Q: How does a small helical protein grip a surface that mixes many acidic side chains with patches of hydrophobic and aromatic ones? That is the problem posed by this site on the type 1 pili tip component from Pseudomonadota.

The target sequence: MRIAELIQRWSREGHARTDVRAYTVHLPLRDAARIEALHVMYPGRSDSQLMADLIRAALDELEVAMPYVPGNRVIAEDDYGDPIYEDLGPTPQFYSLSHEILRKLATAPLEK

The starting minibinder: SDEELERRMAALNEAAKAAVKAGDDDELEELIDQFWDVADRVKDPEIKRLVIQLIALYARKLVKMRLEKQ

Here is the predicted structure of the unmutated complex.
């Protein structure tokens, strides 16, 4: 394969802004060293793939760790007929903002 | 109409409870997407708030289910 053709493939194939967004981060050296150690241990995954997997796992843990703050309003009943109260904590806002931002990211053209 | 959307919300809630009981995280994810469709269409802000509350409830359960399967 000619270099010019390869460069064109990388440009075309790397243009996945409809379903990904790039971030630049500056990591403490200890954190960076742990990521590099994982890359040595699992060479089939890039540093970028390892970081994306770790960030997803951390976001999942964050979502579970968000406090449920029960209000006075009943929103539903469980299987036993007991009331489920409105959550006045951060969870409803987090999911609502995440949904709205995702729609904007998914519909935003990179050009035109 | 908002009345049709409210009936759809009630049906989705029953299906979501069943998916949680069955441990069917893929079905629960699909149902959450359908809850969002209701939330995006409903005009009454109080019904919208209720749907978002149900989404928050089931989205948290979905994450917990998937973490427990790891």

A: It has to cover the nonpolar patches while finding partners for nearby polar groups. All structures and outcomes here are computed by a prediction model, so real binding may differ.

The binder's third helix supplies most contacts, running from target R73 and I75, past T91 and P92, to D60 and V64. From its second helix, W36 lies against target Y95, S96 and H99. Each mutant is built on the running best and compared with it.

Q: What does D40→R + A56→R do to the starting binder?

A: Predicted binding is sharply reduced, and no reliable bound arrangement emerges. D40 had hydrogen-bonded to target H99 and paired with R103, while A56 sat against T91 and P92. Arginine could repel R103 at the first position or crowd the second.

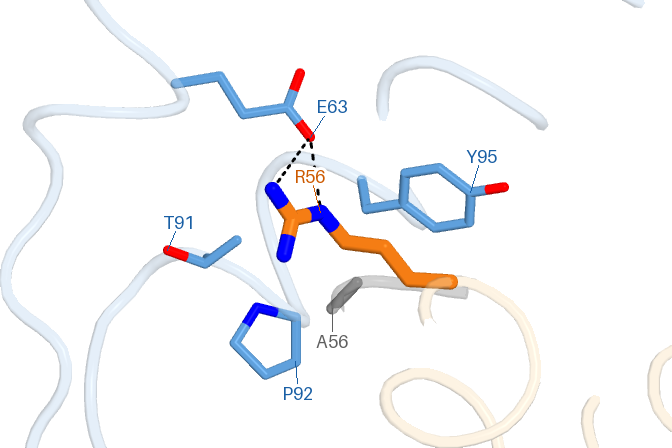
A56→R near target E63, T91, P92 and Y95, with the old side chain gray, the new one orange and target residues blue. Here and below, any dashes link polar atoms that lie close in one sampled model; the text counts only contacts that most of the models share.

Q: And K17→R + L50→I?

A: Predicted binding is essentially unchanged. Either base at 17 only grazes the target around E77 and D78. Isoleucine gives up L50's packing on target I75, which suggests that contact is dispensable.

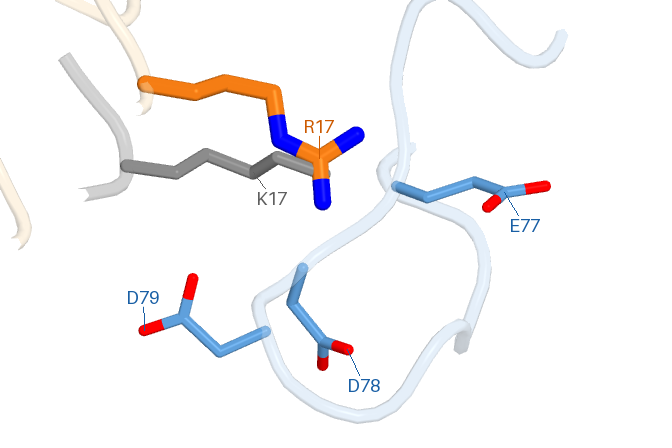
K17→R beside target E77, D78 and D79.

Q: What about A56→Y + A59→I?

A: Predicted binding is greatly reduced, leaving the complex's geometry uncertain. The alanines had fitted against target T91, P92 and Y95. Larger side chains may hold the helix away, though neither substitution can be blamed individually.

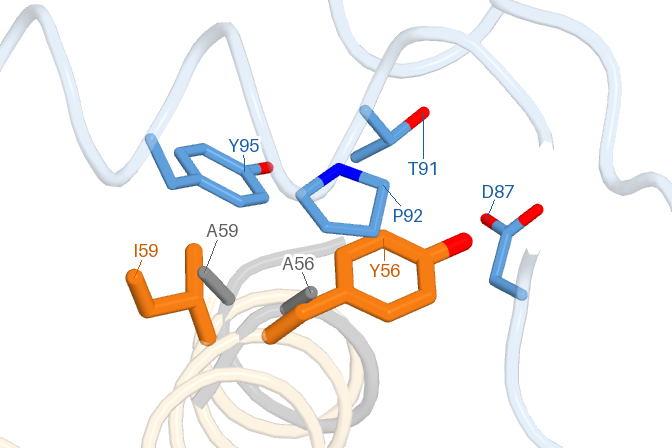
A56→Y + A59→I with target D87, T91, P92 and Y95.

Q: How does R60→Q + L67→Y fare?

A: It leaves predicted binding about level. Glutamine loses arginine's salt bridge to target D87 and hydrogen bonds to M66 and T91, but still touches T91 and bonds to the E63 backbone. Y67 reaches target R2, perhaps compensating.

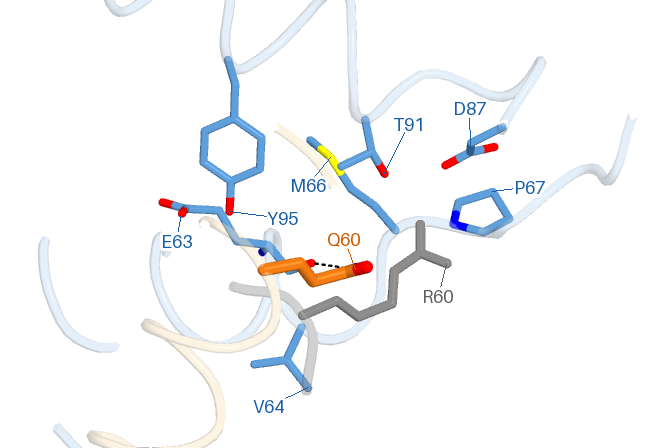
R60→Q among target E63, M66, D87 and T91.

Q: And D40→Q + L67→M?

A: There is little change in predicted binding. Glutamine surrenders D40's bonds to target H99 and R103, while methionine rests on D60 and E61, which leucine only skimmed. Either the effects cancel or both are small.

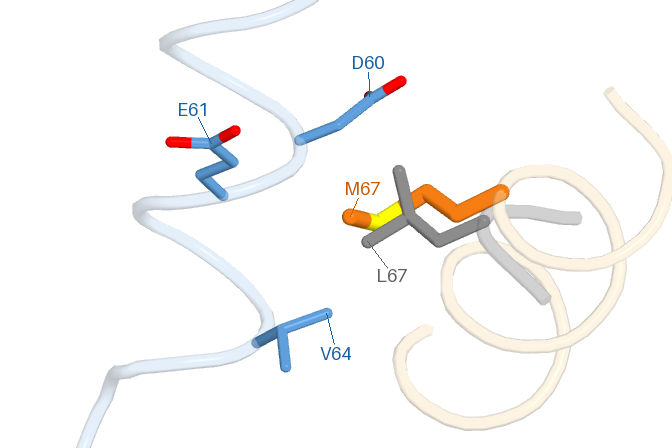
L67→M near target D60, E61 and V64.

Q: What happens with K17→E + Q53→K?

A: Predicted binding is reduced. Lysine forms a salt bridge with target E86 but loses Q53's packing on I75 and hydrogen bond to the D87 backbone. E17 also brings negative charge near target D79, so either could be costly.

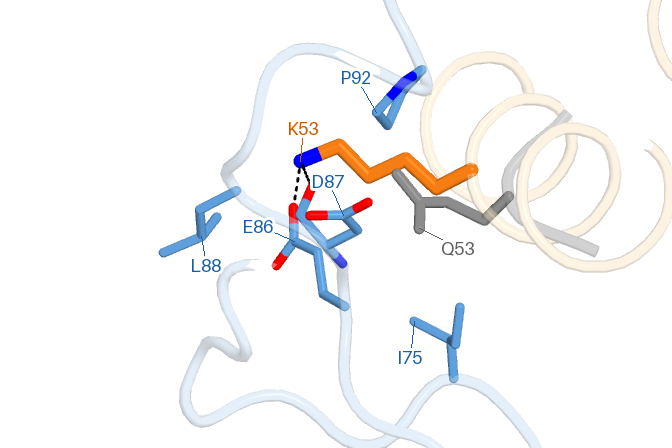
Q53→K with target I75, E86, D87 and P92.

Q: What of W36→L + L50→Y?

A: This pair reduces predicted binding. Leucine touches only target H99, where tryptophan also covered Y95 and S96. Y50 adds a hydrogen bond to the target's I75 backbone, apparently too little to offset the lost coverage.

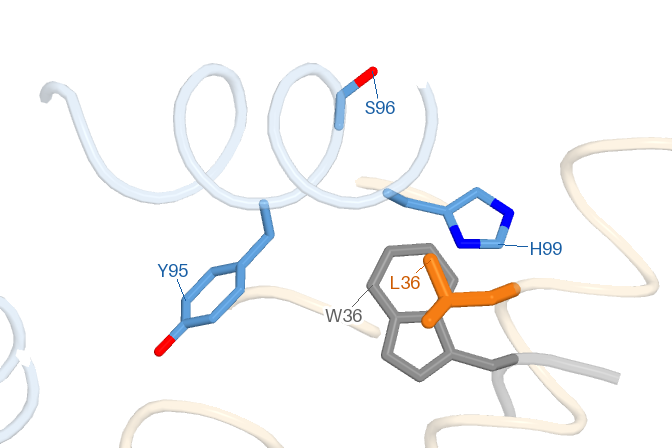
W36→L beside target Y95, S96 and H99.

Q: And R49→H + I52→P?

A: Predicted binding is reduced, although histidine removes a positive charge near target R73 and hydrogen-bonds to E86. Position 52 only brushes target P92 and S96 either way. The contacts do not explain the loss, but proline may distort the binder's third helix.

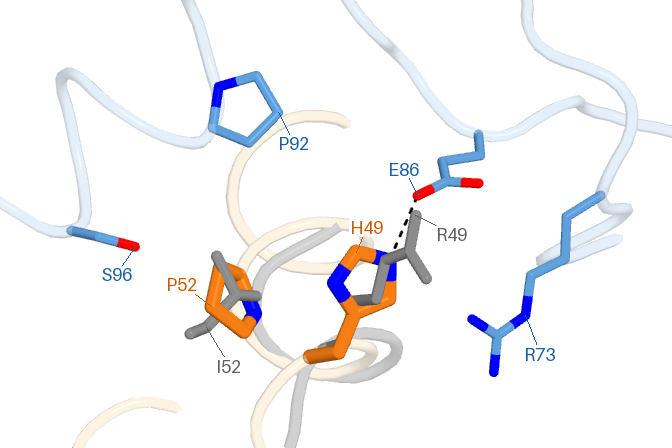
R49→H + I52→P with target R73, E86, P92 and S96.

Q: What does Q53→R + K64→V give?

A: Reduced predicted binding. Arginine keeps contact with target I75 and pairs with E86, but loses the D87 backbone bond, as lysine did. Binder position 64 hardly meets the target before or after, so glutamine's hydrogen bond plausibly matters more than a new salt bridge.

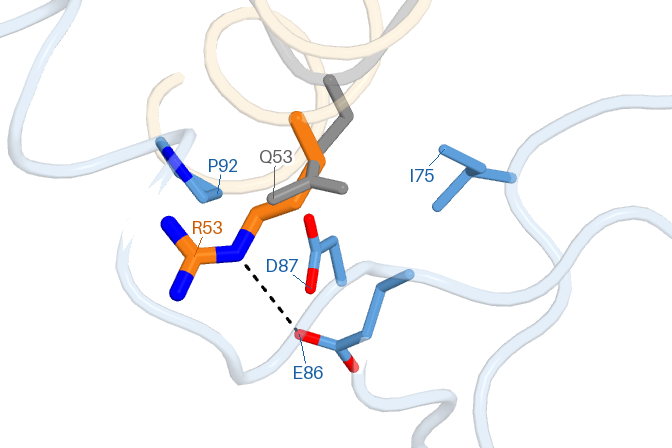
Q53→R near target I75, E86, D87 and P92.

Q: How about K17→H + W36→K?

A: Predicted binding is reduced here as well. H17 gains a hydrogen bond to target D79, but K36 retains only H99 of tryptophan's three partners. A flexible chain seems a poor replacement for the broad ring.

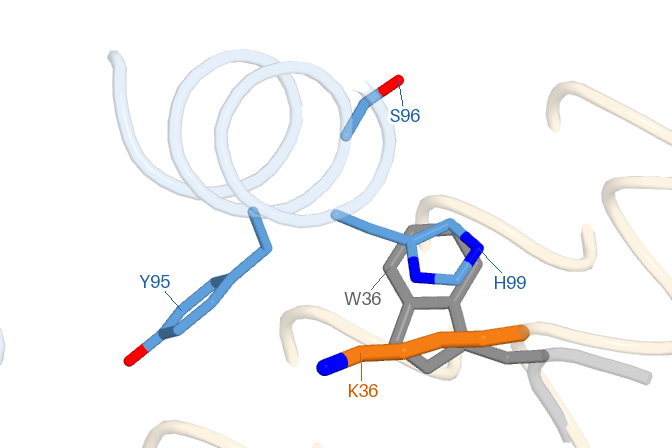
W36→K with target Y95, S96 and H99.

Q: And A59→G + V63→T?

A: Predicted binding is improved, making this the running best. Threonine keeps valine's packing on target D60 and V64 and adds a hydrogen bond to E63. Where A59 rested against target Y95, the backbones of G59 and R60 now hydrogen-bond to it. Removing the methyl may allow a closer approach, though the substitutions' shares are unknown.

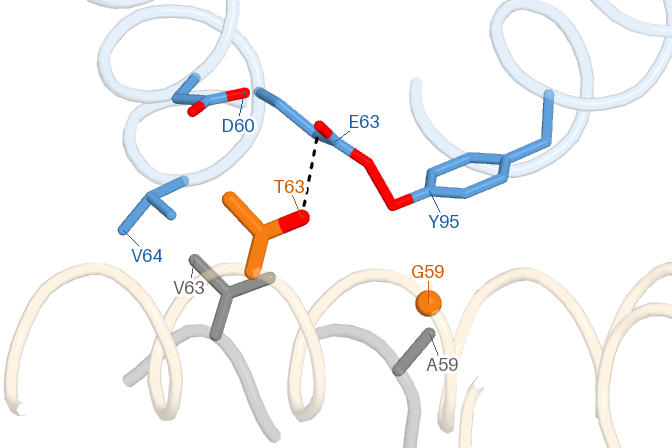
V63→T + A59→G with target D60, E63, V64 and Y95.

Q: What does M9→K + R49→Y do?

A: It improves predicted binding, and both substitutions carry forward. R49 paired with target E86 in the preceding design but sat near the like-charged R73. Tyrosine lies against R73 and hydrogen-bonds to E86, suiting both neighbours. Position 9 makes no lasting target contact, so tyrosine is the likelier cause.

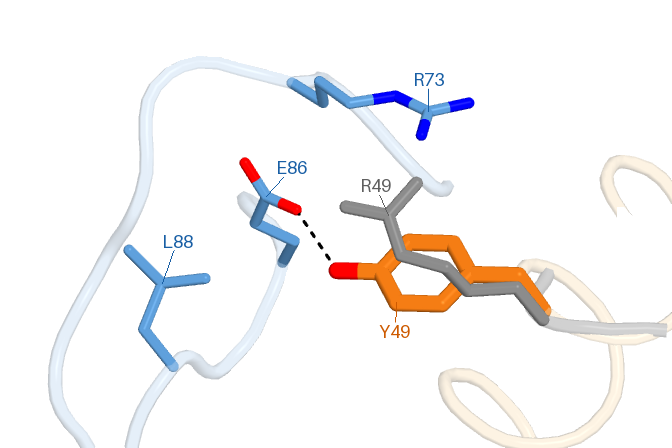
R49→Y near target R73, E86 and L88.

Q: And K17→Q + L50→Q?

A: Predicted binding stays much the same. Q17 settles on target D78 and D79, Q50 meets I75, and binder K21 pairs with D79. These replace faint contacts, yet bring no clear gain.

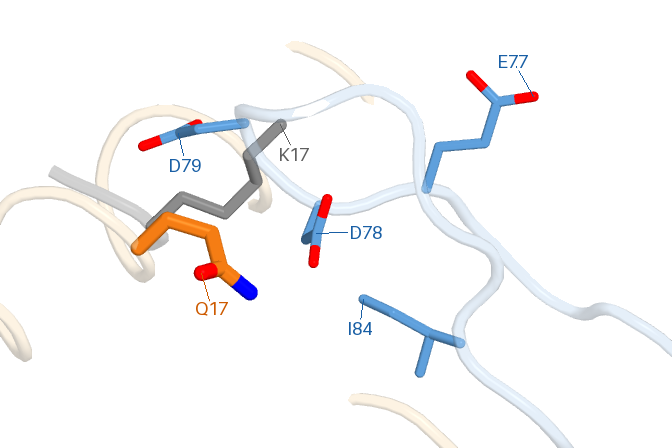
K17→Q with target E77, D78, D79 and I84.

Q: What about W36→Q + Y49→K?

A: A large reduction in predicted binding follows. Q36 reaches only target H99, and K49 loses tyrosine's hold on R73 and E86. Two aromatic contacts go at once, and both losses probably contribute.

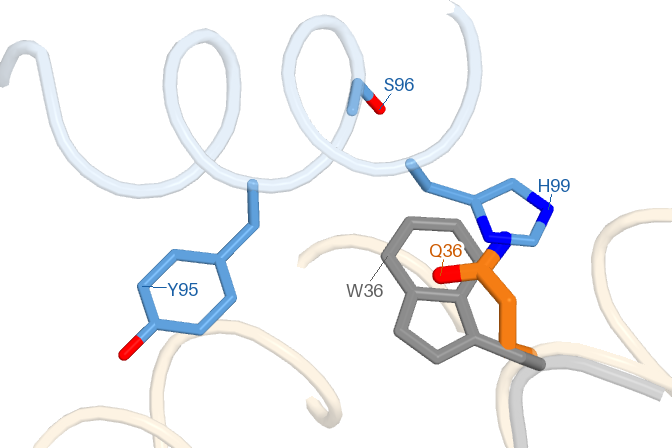
W36→Q beside target Y95, S96 and H99.

Q: How does L54→N + R60→K fare?

A: Predicted binding is improved, and this becomes the running best. Lysine drops arginine's bond to the target's V64 backbone, keeps those to M66 and Y95, and adds packing and a hydrogen bond at T91. Position 54 remains marginal, while binder L57 gains contact with target I75. Lysine may fit better, but its effect is not isolated.

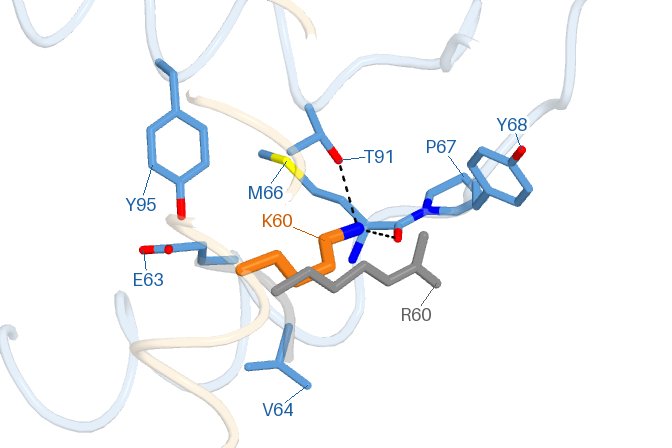
R60→K among target V64, M66, T91 and Y95.

Q: And E6→D + E30→S?

A: Predicted binding is about unchanged. Neither binder position engages the target consistently, before or after.

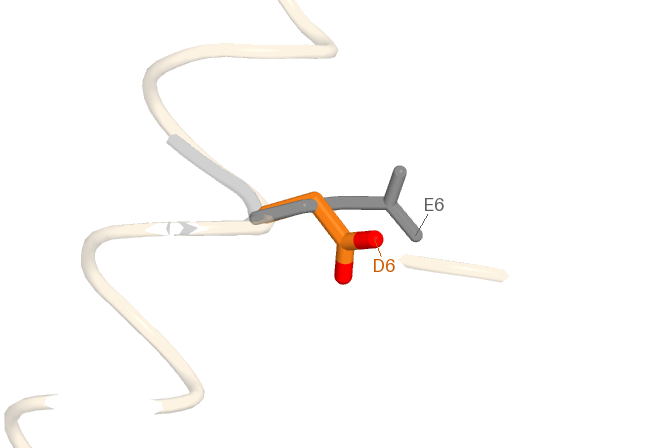
E6→D, with no target residue close enough to be drawn.

Q: What of N13→S + F35→L?

A: The pair makes little difference to predicted binding. Serine loses N13's faint touch on target I75 and A76, and neither residue at 35 holds a target contact.

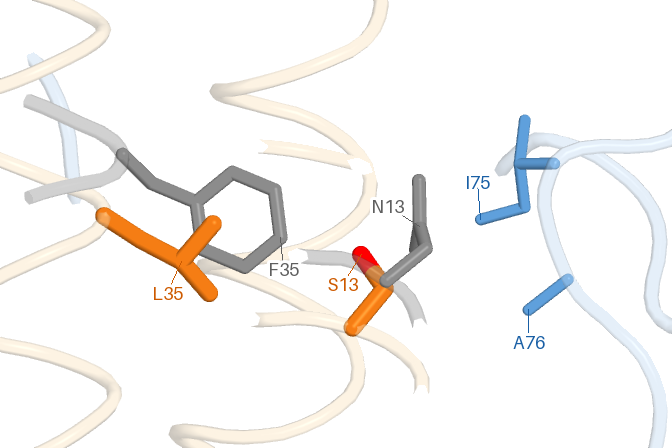
N13→S + F35→L with target I75 and A76.

Q: And V51→T + L67→I?

A: Predicted binding holds roughly steady. Position 51 stays off the interface, and I67 rests on target D60, which leucine only grazed, without evident benefit.

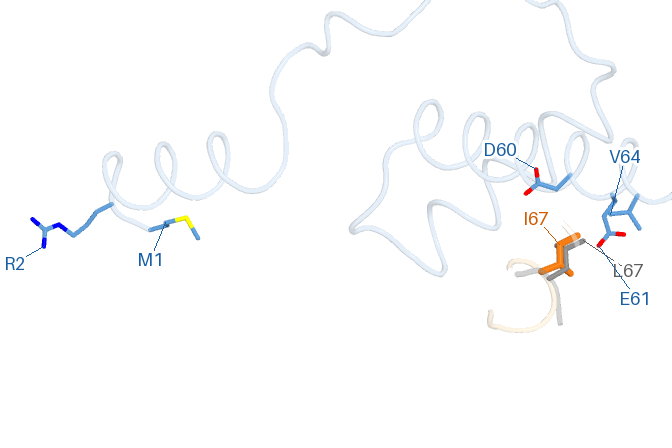
L67→I near target R2, D60, E61 and V64.

Q: Which design is best overall?

A: The one carrying M9→K + R49→Y + L54→N + A59→G + R60→K + V63→T. Its predicted binding is greatly improved over the start, and its interface is modelled with confidence.

Its sequence: SDEELERRKAALNEAAKAAVKAGDDDELEELIDQFWDVADRVKDPEIKYLVIQNIALYGKKLTKMRLEKQ

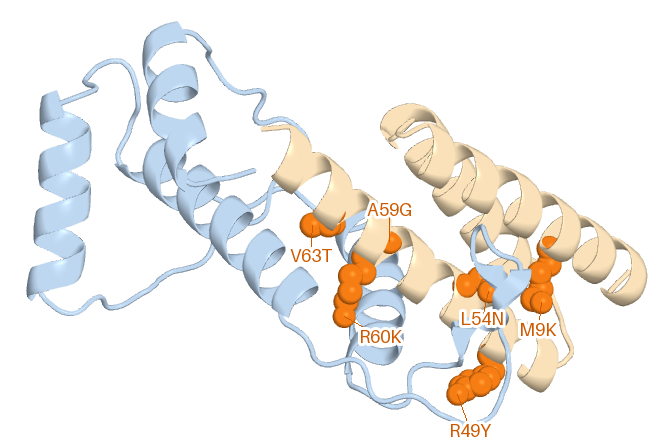
The final complex, with the target pale blue, the binder pale orange and side chains that differ from the start as orange spheres.

Q: What does this target want from a binder?

A: The predictions favor a closely seated third helix, with small residues at binder positions 56 and 59 facing target T91, P92 and Y95. They favor tryptophan at 36 across target Y95 and H99, and tyrosine at 49 between R73 and E86. Hydrogen bonds come from Q53 to the target's D87 backbone, K60 to M66 and T91, and T63 to E63. Binder L57 covers target I75 and I84, and E46 pairs with R73, though neither was varied.

Extra contacts from binder positions 17, 50 and 67 bring no clear predicted gain. Since the substitutions came in pairs, the warnings are inferences: avoid bulk at 56 and 59, proline within the third helix, loss of the rings at 36 and 49, and a positive charge at 53, however acidic the nearby target surface looks.